Side-chain edits in a minibinder against TagF

The target is TagF, a protein associated with the type VI secretion system in Xanthobacteraceae: MPPDTLRGERSGGAGCGLFGKIPSKDDFLRRGLPMSFVAPWDAWLTRMMATGAEPTDAAWTAAYLTSPPWRFALDPGLAGPQGWIGVVASSLDRFGRAFPLTLAAPFARPLGILDLHEETRPFTDAMEAMVLQVIEGALDVDAAAAGLPGLAARLLPPAAENAVRRMTPEGASRADRTWVLTGRPLPSVGGAAADLLTWSLRAGAGGPVGLSCWWHEGWEGEPPAWLMTRGLPAPEMFLRMMDGRWSRAAGAECP

The starting design is a minibinder of 64 residues: LDPELEREVRLFAALYAAIDAENRARGPETDIEFFAIDEGNVYLLDPDTGEFKRLTPEDMRARD

A model of the two together, with the target as the first chain:
């Protein structure tokens, strides 16, 4: 009779953690994140990575290795029943096999998302620094995982009273439109007008669909960018997100 | 035209007006661009008219 009930089987309590590859490890790692997050996230990242799956595509590989760390916020339903905030950065395993490293924390999503990059900056700055330190080998992965819940407790804004409820992701058969804003500094709009817009996008003709939003504050010559879509970004957006060429012709939009 | 897209365009155009006013109040010189990307089509907000304009493939290559 195994003591499985004592293994830290918790319903998303701490829930913070890491998933992906790092150069010091042979294979995938997962720390602290529930499988209800990891399973859909892994599936989505795998589809994104498949846009340049050929190992001999040097241009894609170069873009991947120089892409910005992306900060993100997810409505409930996009990666399990909780909302999430995190950062995802390009990484490799010890054998050079490409797959990103993700840090994520449960986050009770406010209705508005157009000011999140400013409202969450102390935490997302810390997460970005942490993900890069783990990839570089400057911070032990177990130390990062142990410290992340405390970091979230100190730096995340308090939960909104009208946080977004669980939503069902739309099917993956059609890419949804993506809205992209670029500029220095990134614009930030909060308050009732932004909340109304954000609410309206969830309540569109396609039924209740969770939103994801993504941003970075500038990277290797790329201006800051913010983007939003219903569901998770379509695989065709991945190359644009890696190199910041938002008006890219053809190939990047073809599913 | 897609009614859902038209509704979203109006909402984002109104939001853009608020963003533009905020940026002018901040004072930094910035090159704000606002795109909608939908099934291979790229739309760029024209700040002078407040309308999203579809980019032609030629437009996209010239900006590349």
């Amino acid at each position: 009779m195994p003591p499985d009930t004592l293994r830290g089987e918790r319903s998303g309590g701490a829930g913070c953690g890491l998933f992906g590859k790092i150069p010091s490890k042979d294979d995938f790692l997962r720390r602290g994140l529930p499988m209800s997050f990891v399973a859909p996230w892994d599936a989505w990242l795998t589809r994104m990575m498949a846009t340049g799956a050929e190992p001999t595509d040097a241009a894609w590989t170069a873009a991947y290795l120089t892409s910005p760390p992306w900060r993100f916020a997810l409505d409930p339903g996009l990666a399990g029943p909780q909302g999430w905030i995190g950062v995802v950065a390009s990484s490799l395993d010890r054998f050079g096999r490409a797959f990103p490293l993700t840090l994520a924390a449960p986050f009770a999503r406010p209705l508005g998302i157009l000011d999140l990059h400013e409202e969450t900056r102390p935490f997302t700055d810390a997460m970005e620094a942490m993900v890069l330190q783990v990839i570089e080998g400057a911070l032990d992965v177990d130390a990062a995982a142990a410290g992340l819940p405390g970091l979230a407790a100190r730096l995340l804004p308090p939960a909104a009273e009208n946080a977004v409820r669980r939503m069902t992701p739309e099917g993956a058969s059609r890419a949804d439109r993506t809205w992209v804003l670029t500029g220095r500094p990134l614009p930030s709009v909060g308050g009732a007008a932004a909340d109304l817009l954000t609410w309206s996008l969830r309540a569109g003709a396609g039924g209740p669909v969770g939103l994801s939003c993504w941003w970075h504050e500038g990277w290797e010559g790329e201006p800051p960018a913010w983007l939003m879509t219903r569901g998770l970004p379509a695989p065709e957006m991945f190359l644009r997100m890696m190199d910041g060429r938002w008006s890219r012709a053809a190939g990047a939009e073809c599913p | 035209l897609d009614p859902e897209l038209e509704r979203e365009v109006r909402l984002f155009a109104a939001l853009y007006a608020a963003i533009d006013a905020e940026n002018r109040a901040r004072g930094p010189e910035t090159d704000i661009e606002f795109f909608a990307i939908d099934e291979g089509n790229v739309y760029l907000l024209d700040p002078d008219t407040g309308e999203f304009k579809r980019l032609t493939p030629e437009d996209m290559r010239a900006r590349d």

The site centres on a target strand running from Thr178 to Arg184. The binder's first strand pairs with it through backbone hydrogen bonds, while its first helix covers a hydrophobic patch that includes target Trp179, Leu197, Leu201 and Met228. Every structure and effect on binding here is computed, not measured. Each mutant is built on the running best, initially the starting design, and compared with it.

Mutant 1. In the first helix, phenylalanine 12 goes to tyrosine and leucine 15 to phenylalanine. Phe12 sits on the hydrophobic patch, and Leu15 touches target Leu114 and Leu197. This variant is predicted to lose affinity and is dropped. Both positions keep their partners and Phe15 adds target Val189 and Ala194, but binder Leu11 leaves target Leu197. A buried hydroxyl or extra bulk could be responsible.

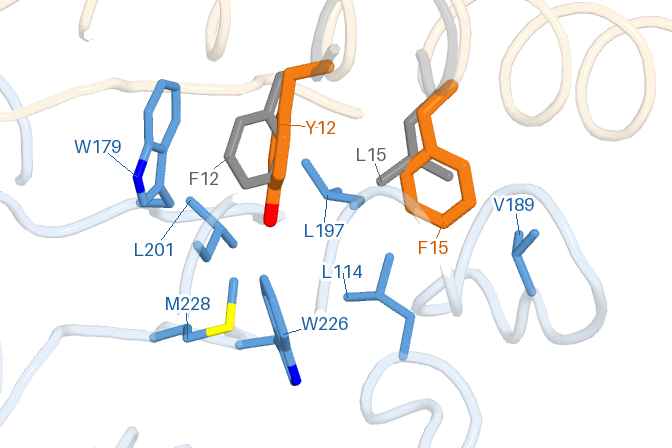
Phenylalanine 12 to tyrosine and leucine 15 to phenylalanine near target Leu114, Trp179 and Leu197, with old side chains gray, new ones orange and target residues blue. These views use one predicted model apiece and draw its polar contacts as dashes; the text counts only contacts that most of the models share.

Mutant 2. Glutamate 33 goes to aspartate and glycine 40 to lysine. Glu33 pairs with the backbone of target Thr182, while Gly40, in a loop, has no lasting contact. As modeled, the edits leave binding unaffected, and neither is kept. Asp33 preserves the pairing, which does not involve its side chain, and Lys40 only grazes target Ala250.

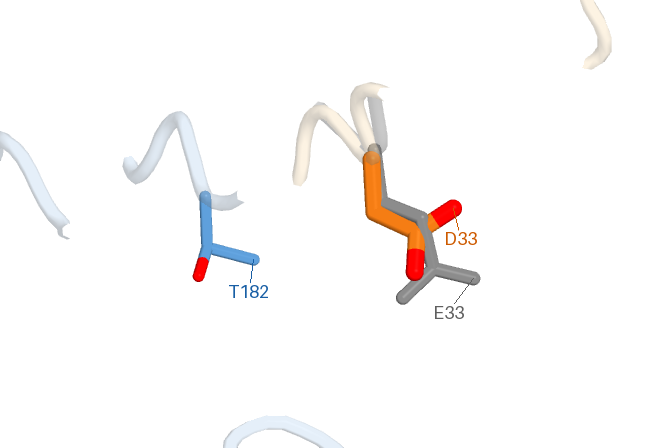
Glutamate 33 to aspartate beside target Thr182.

Mutant 3. Glutamate 8 goes to glycine. This helix residue forms a salt bridge with target Arg177 and lies against target Trp179 and Leu201. The computed outcome for binding is a decline, so Glu8 stays. Gly8 merely brushes target Leu196, and binder Asp2 and Glu4 lose their salt bridges too. Besides removing a side chain, glycine probably loosens the start of the helix.

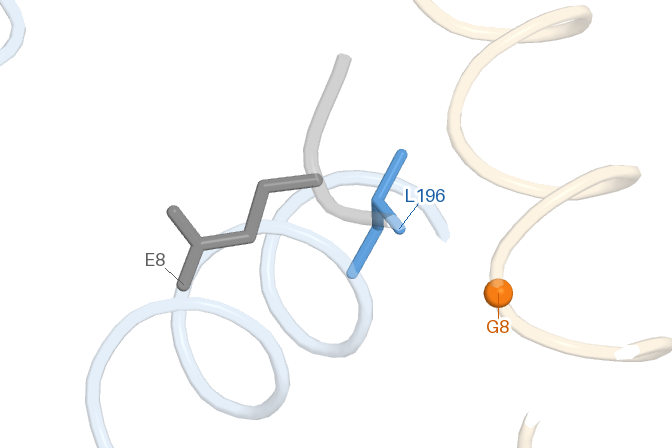
Glutamate 8 to glycine near target Leu196, with the old binder laid onto the new pose.

Mutant 4. Phenylalanine 35 goes to tyrosine and glutamate 39 to alanine. Phe35, on the first strand, touches target Val180, Trp246 and Ser247, while loop residue Glu39 has no regular partner. The variant is expected to match the affinity of the running best and is set aside. Tyr35 makes the same contacts, suggesting room for a hydroxyl, and Ala39 just reaches target Asp176.

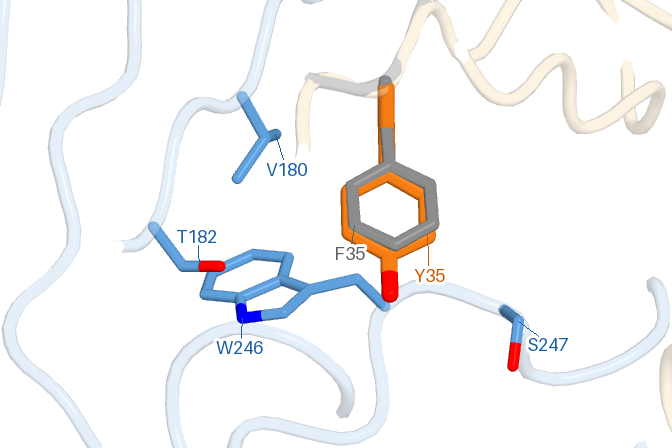
Phenylalanine 35 to tyrosine among target Val180, Thr182, Trp246 and Ser247.

Mutant 5. On the first strand, isoleucine 32 goes to valine and isoleucine 37 to phenylalanine. Ile32 meets target Gly183 and Pro187, and Ile37 meets target Met237, Arg240 and Trp246. Modeled binding appears unchanged, and both isoleucines stay. The new residues retain these contacts, and Phe37 also leans on target Thr178 and Val180. Binder Phe35 loses its packing against that valine, so contact may simply be redistributed.

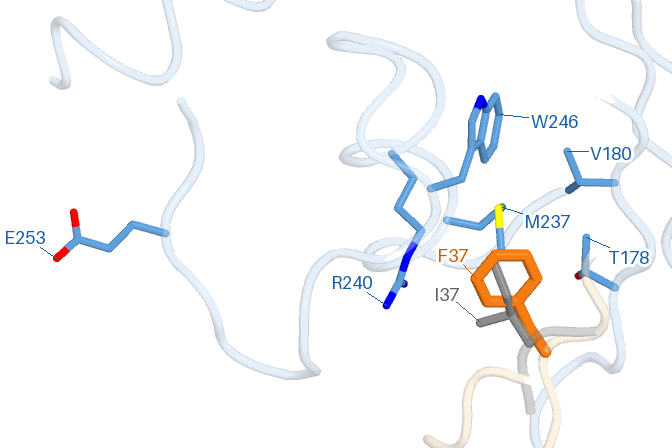
Isoleucine 37 to phenylalanine among target Thr178, Val180, Met237, Arg240 and Trp246.

Mutant 6. Arginine 26 goes to proline and aspartate 64 to valine. Arg26, late in the first helix, forms a salt bridge with target Glu118, while the terminal Asp64 skims target Arg245. Predicted binding declines, and the edits are discarded. Neither new residue holds a target contact. Proline is the likelier cause, since it removes the charge pair and disrupts helices, but it is not tested alone.

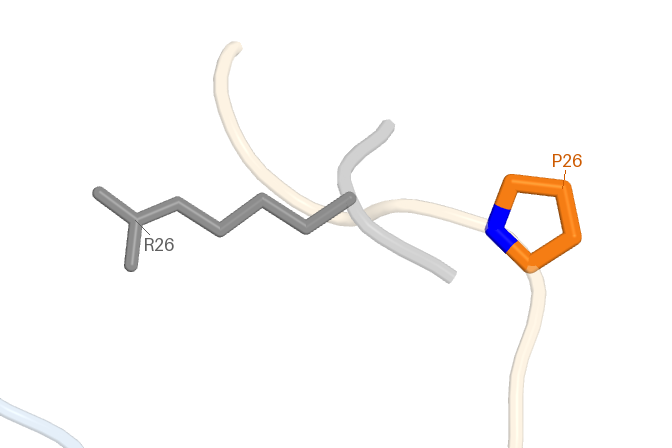
Arginine 26 to proline, with the old binder laid onto the new pose and no target residue near enough to draw.

Mutant 7. Threonine 30 goes to glutamate and phenylalanine 52 to lysine. Thr30, in a loop, lightly touches target Arg184 and Pro185, and Phe52, on the third strand, rests against target Trp179. This variant is predicted to lose affinity and is not kept. Glu30 settles against target Arg184, but Lys52 has no stable contact, and the first helix sheds some of its own. Losing hydrophobic cover on the tryptophan plausibly explains the result.

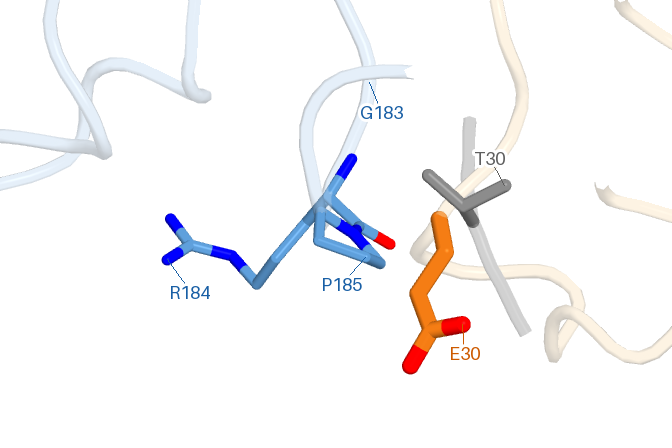
Threonine 30 to glutamate near target Gly183, Arg184 and Pro185.

Mutant 8. Phenylalanine 35 goes to tyrosine alone, at the position facing target Val180, Trp246 and Ser247. In the model, binding is unaffected, so Phe35 stays. Tyrosine again reproduces both the packing and the backbone hydrogen bond to target Val180, so either ring seems to serve.

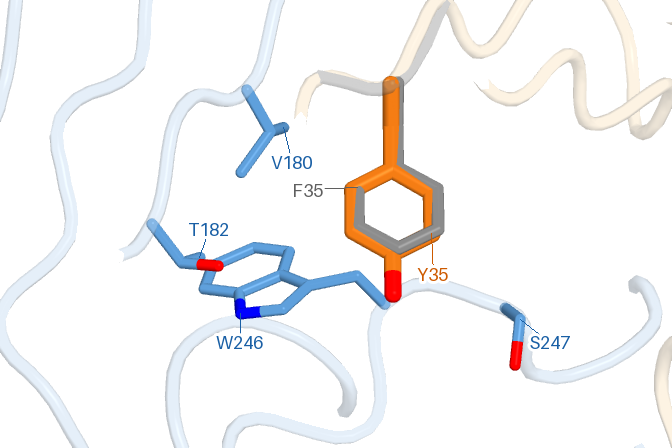
Phenylalanine 35 to tyrosine beside target Val180, Trp246 and Ser247.

Mutant 9. Arginine 7 goes to lysine and proline 28 to leucine. Arg7, in the first helix, grazes target Ser200, and loop residue Pro28 has no lasting contact. The computed outcome for binding is an improvement, and both edits enter the running best. Neither new side chain engages the target steadily. Binder Asp31 gains a backbone hydrogen bond with target Arg184, perhaps because the loop relaxes, but direct contacts do not explain the gain.

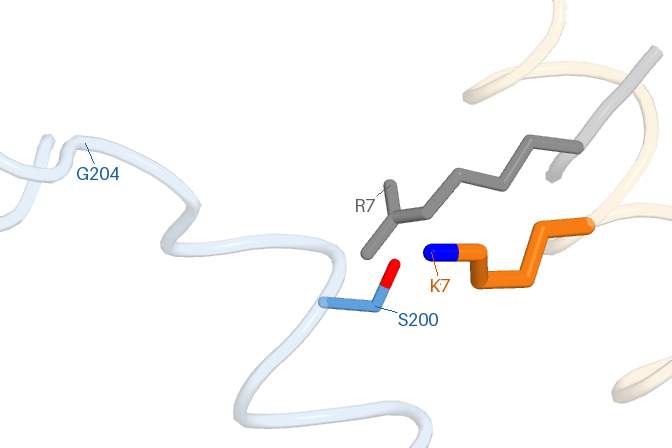
Arginine 7 to lysine near target Ser200 and Gly204.

Mutant 10. Isoleucine 32, now touching target Leu181, Gly183 and Pro185, goes to leucine. The variant is expected to keep the affinity of the running best, and Ile32 stays. Leu32 retains only target Gly183, suggesting that the exact shape of this hydrophobic side chain matters little.

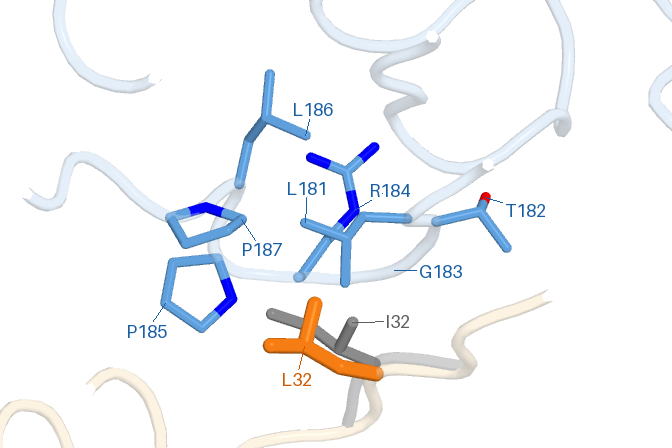
Isoleucine 32 to leucine along target Leu181 through Pro187.

Mutant 11. Valine 9 goes to alanine and isoleucine 37 to lysine. Val9, in the first helix, touches target Trp179, and Ile37 lies against target Met237, Arg240 and Trp246. Modeled binding appears unaffected, and neither edit is kept. Ala9 still reaches the tryptophan. Lys37 leaves target Arg240 but hydrogen bonds to the backbone of target Trp246 and Arg248, which may compensate.

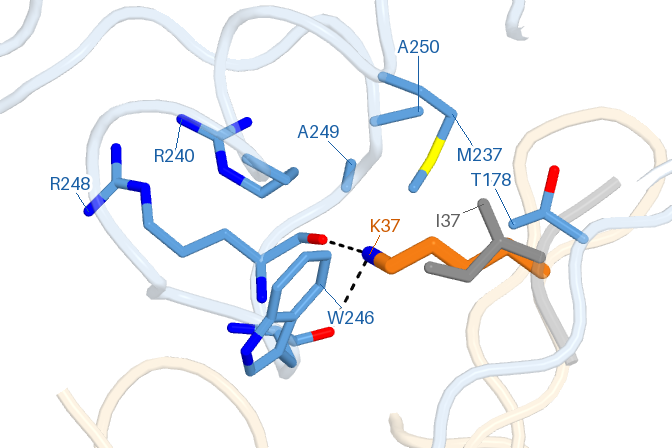
Isoleucine 37 to lysine among target Met237, Arg240, Trp246 and Arg248.

Mutant 12. Isoleucine 32 goes to lysine and valine 42 to tyrosine. Ile32 contacts target Leu181, Gly183 and Pro185, and Val42, on the second strand, contacts target Ser247. The predicted result is weaker binding, so both are dropped. Lys32 loses target Pro185, Tyr42 adds target Trp246, and binder Leu5 comes off target Trp179. Either the new charge or the larger ring may shift the binder.

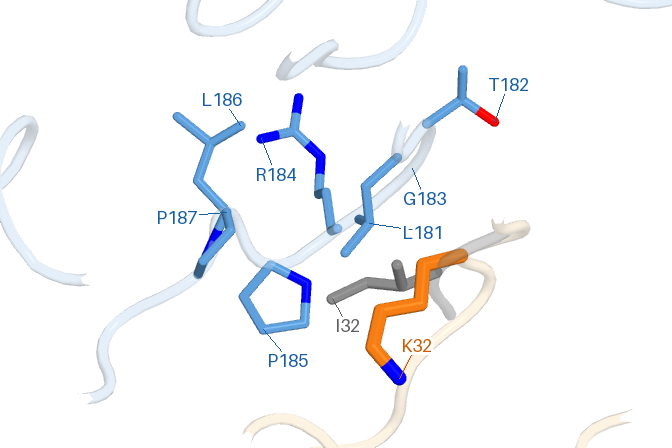
Isoleucine 32 to lysine near target Leu181, Gly183 and Pro185.

Mutant 13. Phenylalanine 12 goes to isoleucine and isoleucine 32 to valine. Phe12 currently touches target Trp179, Leu201 and Met228, and Ile32 has the partners just described. The variant is predicted to lose affinity and is discarded. Ile12 reaches target Trp179 and Leu197 but neither Leu201 nor Met228, while Val32 keeps only target Leu181. Since mutant 5 tolerates Val32, suspicion falls on the short, branched Ile12.

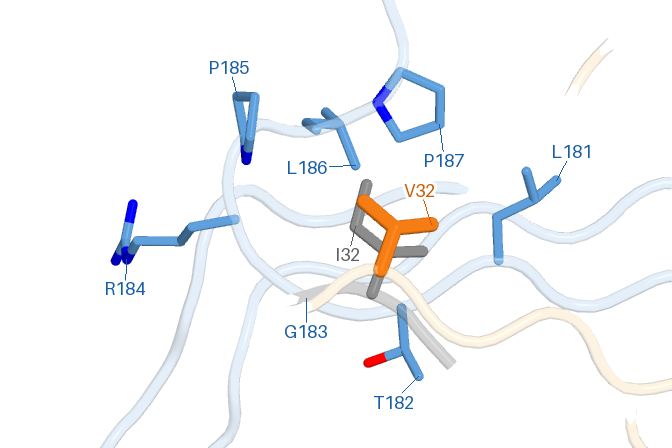
Isoleucine 32 to valine near target Leu181, Gly183 and Pro185.

Mutant 14. Phenylalanine 12 goes to methionine and glutamate 29 to tyrosine. Phe12 occupies the hydrophobic patch, and loop residue Glu29 skims target Arg184 and Pro185. As modeled, binding is unchanged, and the running best stands. Tyr29 remains peripheral, while Met12 holds target Trp179 and Leu201. A long, flexible, nonpolar chain can apparently stand in for the ring.

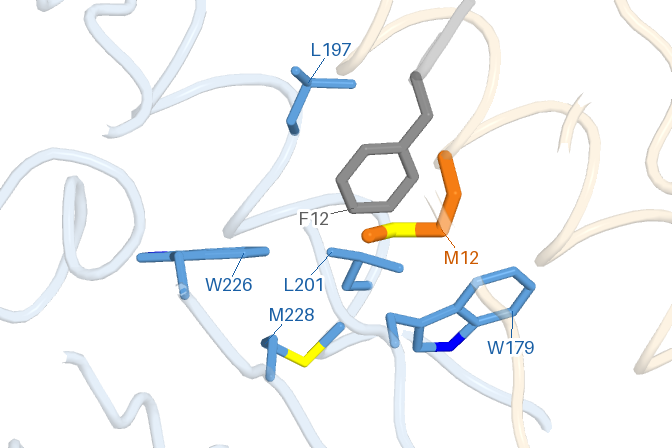
Phenylalanine 12 to methionine among target Trp179, Leu197, Leu201 and Met228.

Mutant 15. Phenylalanine 34 goes to isoleucine. This first-strand residue lies over target Trp179, Val180 and Leu181. Computed binding improves, and the edit is carried forward. Ile34 itself packs only against target Leu181, but binder Phe12 now reaches that leucine too. Isoleucine favors strands, and its smaller size may let its neighbors settle closer.

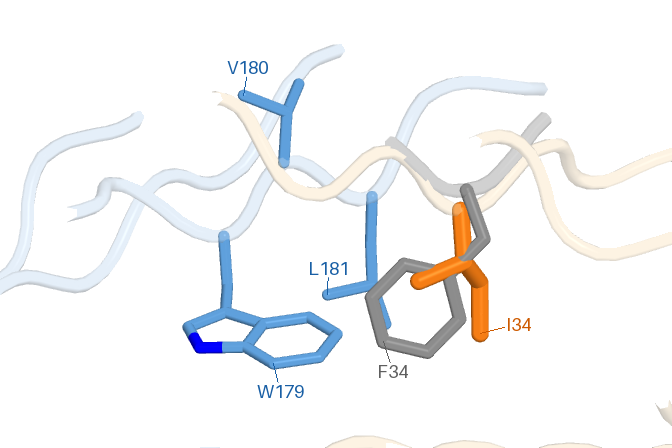
Phenylalanine 34 to isoleucine beside target Trp179, Val180 and Leu181.

Mutant 16. Valine 9 goes to alanine and phenylalanine 52 to leucine. Val9 now only brushes target Trp179, while Phe52 rests against it. This variant is predicted to gain affinity and becomes the running best. Both new residues meet the tryptophan much as before. Farther away, binder Asn23 gains target Pro185, and binder Arg26 recovers a lapsed salt bridge with target Glu118. Smaller side chains may seat the helix better, though neither edit can be credited alone.

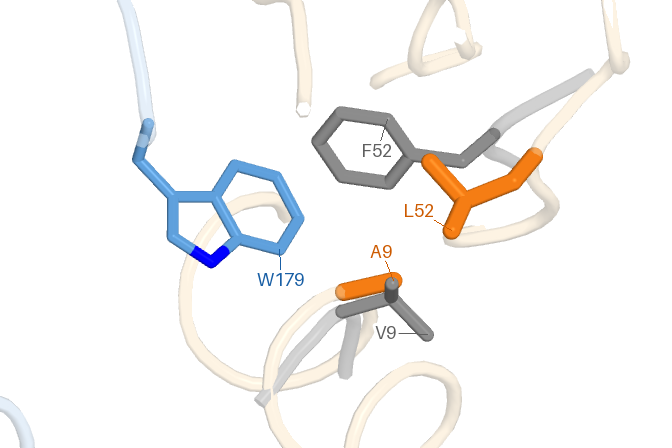
Phenylalanine 52 to leucine and valine 9 to alanine around target Trp179.

Mutant 16 is the overall best, carrying Lys7, Ala9, Leu28, Ile34 and Leu52. It ranks far above the start, with a confidently predicted interface: LDPELEKEARLFAALYAAIDAENRARGLETDIEIFAIDEGNVYLLDPDTGELKRLTPEDMRARD

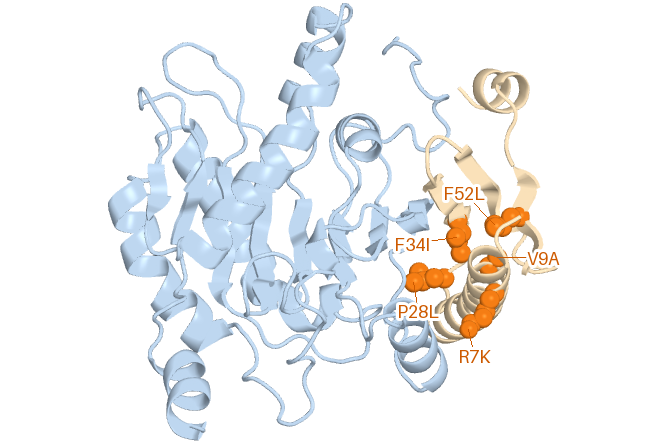
The final complex, with the target pale blue, the binder pale orange and side chains that differ from the start as orange spheres.

Against TagF, the predictions favor a binder that pairs residues 31 to 37 with the backbone of the target strand and covers target Trp179 and Leu181 with nonpolar side chains. Fit seems to count for more than bulk: phenylalanine or methionine suits binder position 12, isoleucine suits 34, and leucine suits 52 when accompanied by alanine at 9. Binder Leu15 extends the hydrophobic face, flanked by Glu8 opposite target Arg177 and Arg26 opposite target Glu118.

The predictions allow more freedom elsewhere on the binder strand, with aliphatic residues at 32, either acid at 33, phenylalanine or tyrosine at 35, and even lysine at 37. They disfavor glycine at 8. On the less certain evidence of paired edits, they also argue against proline at 26, lysine at 52, isoleucine at 12, Tyr12 together with Phe15, and Lys32 together with Tyr42.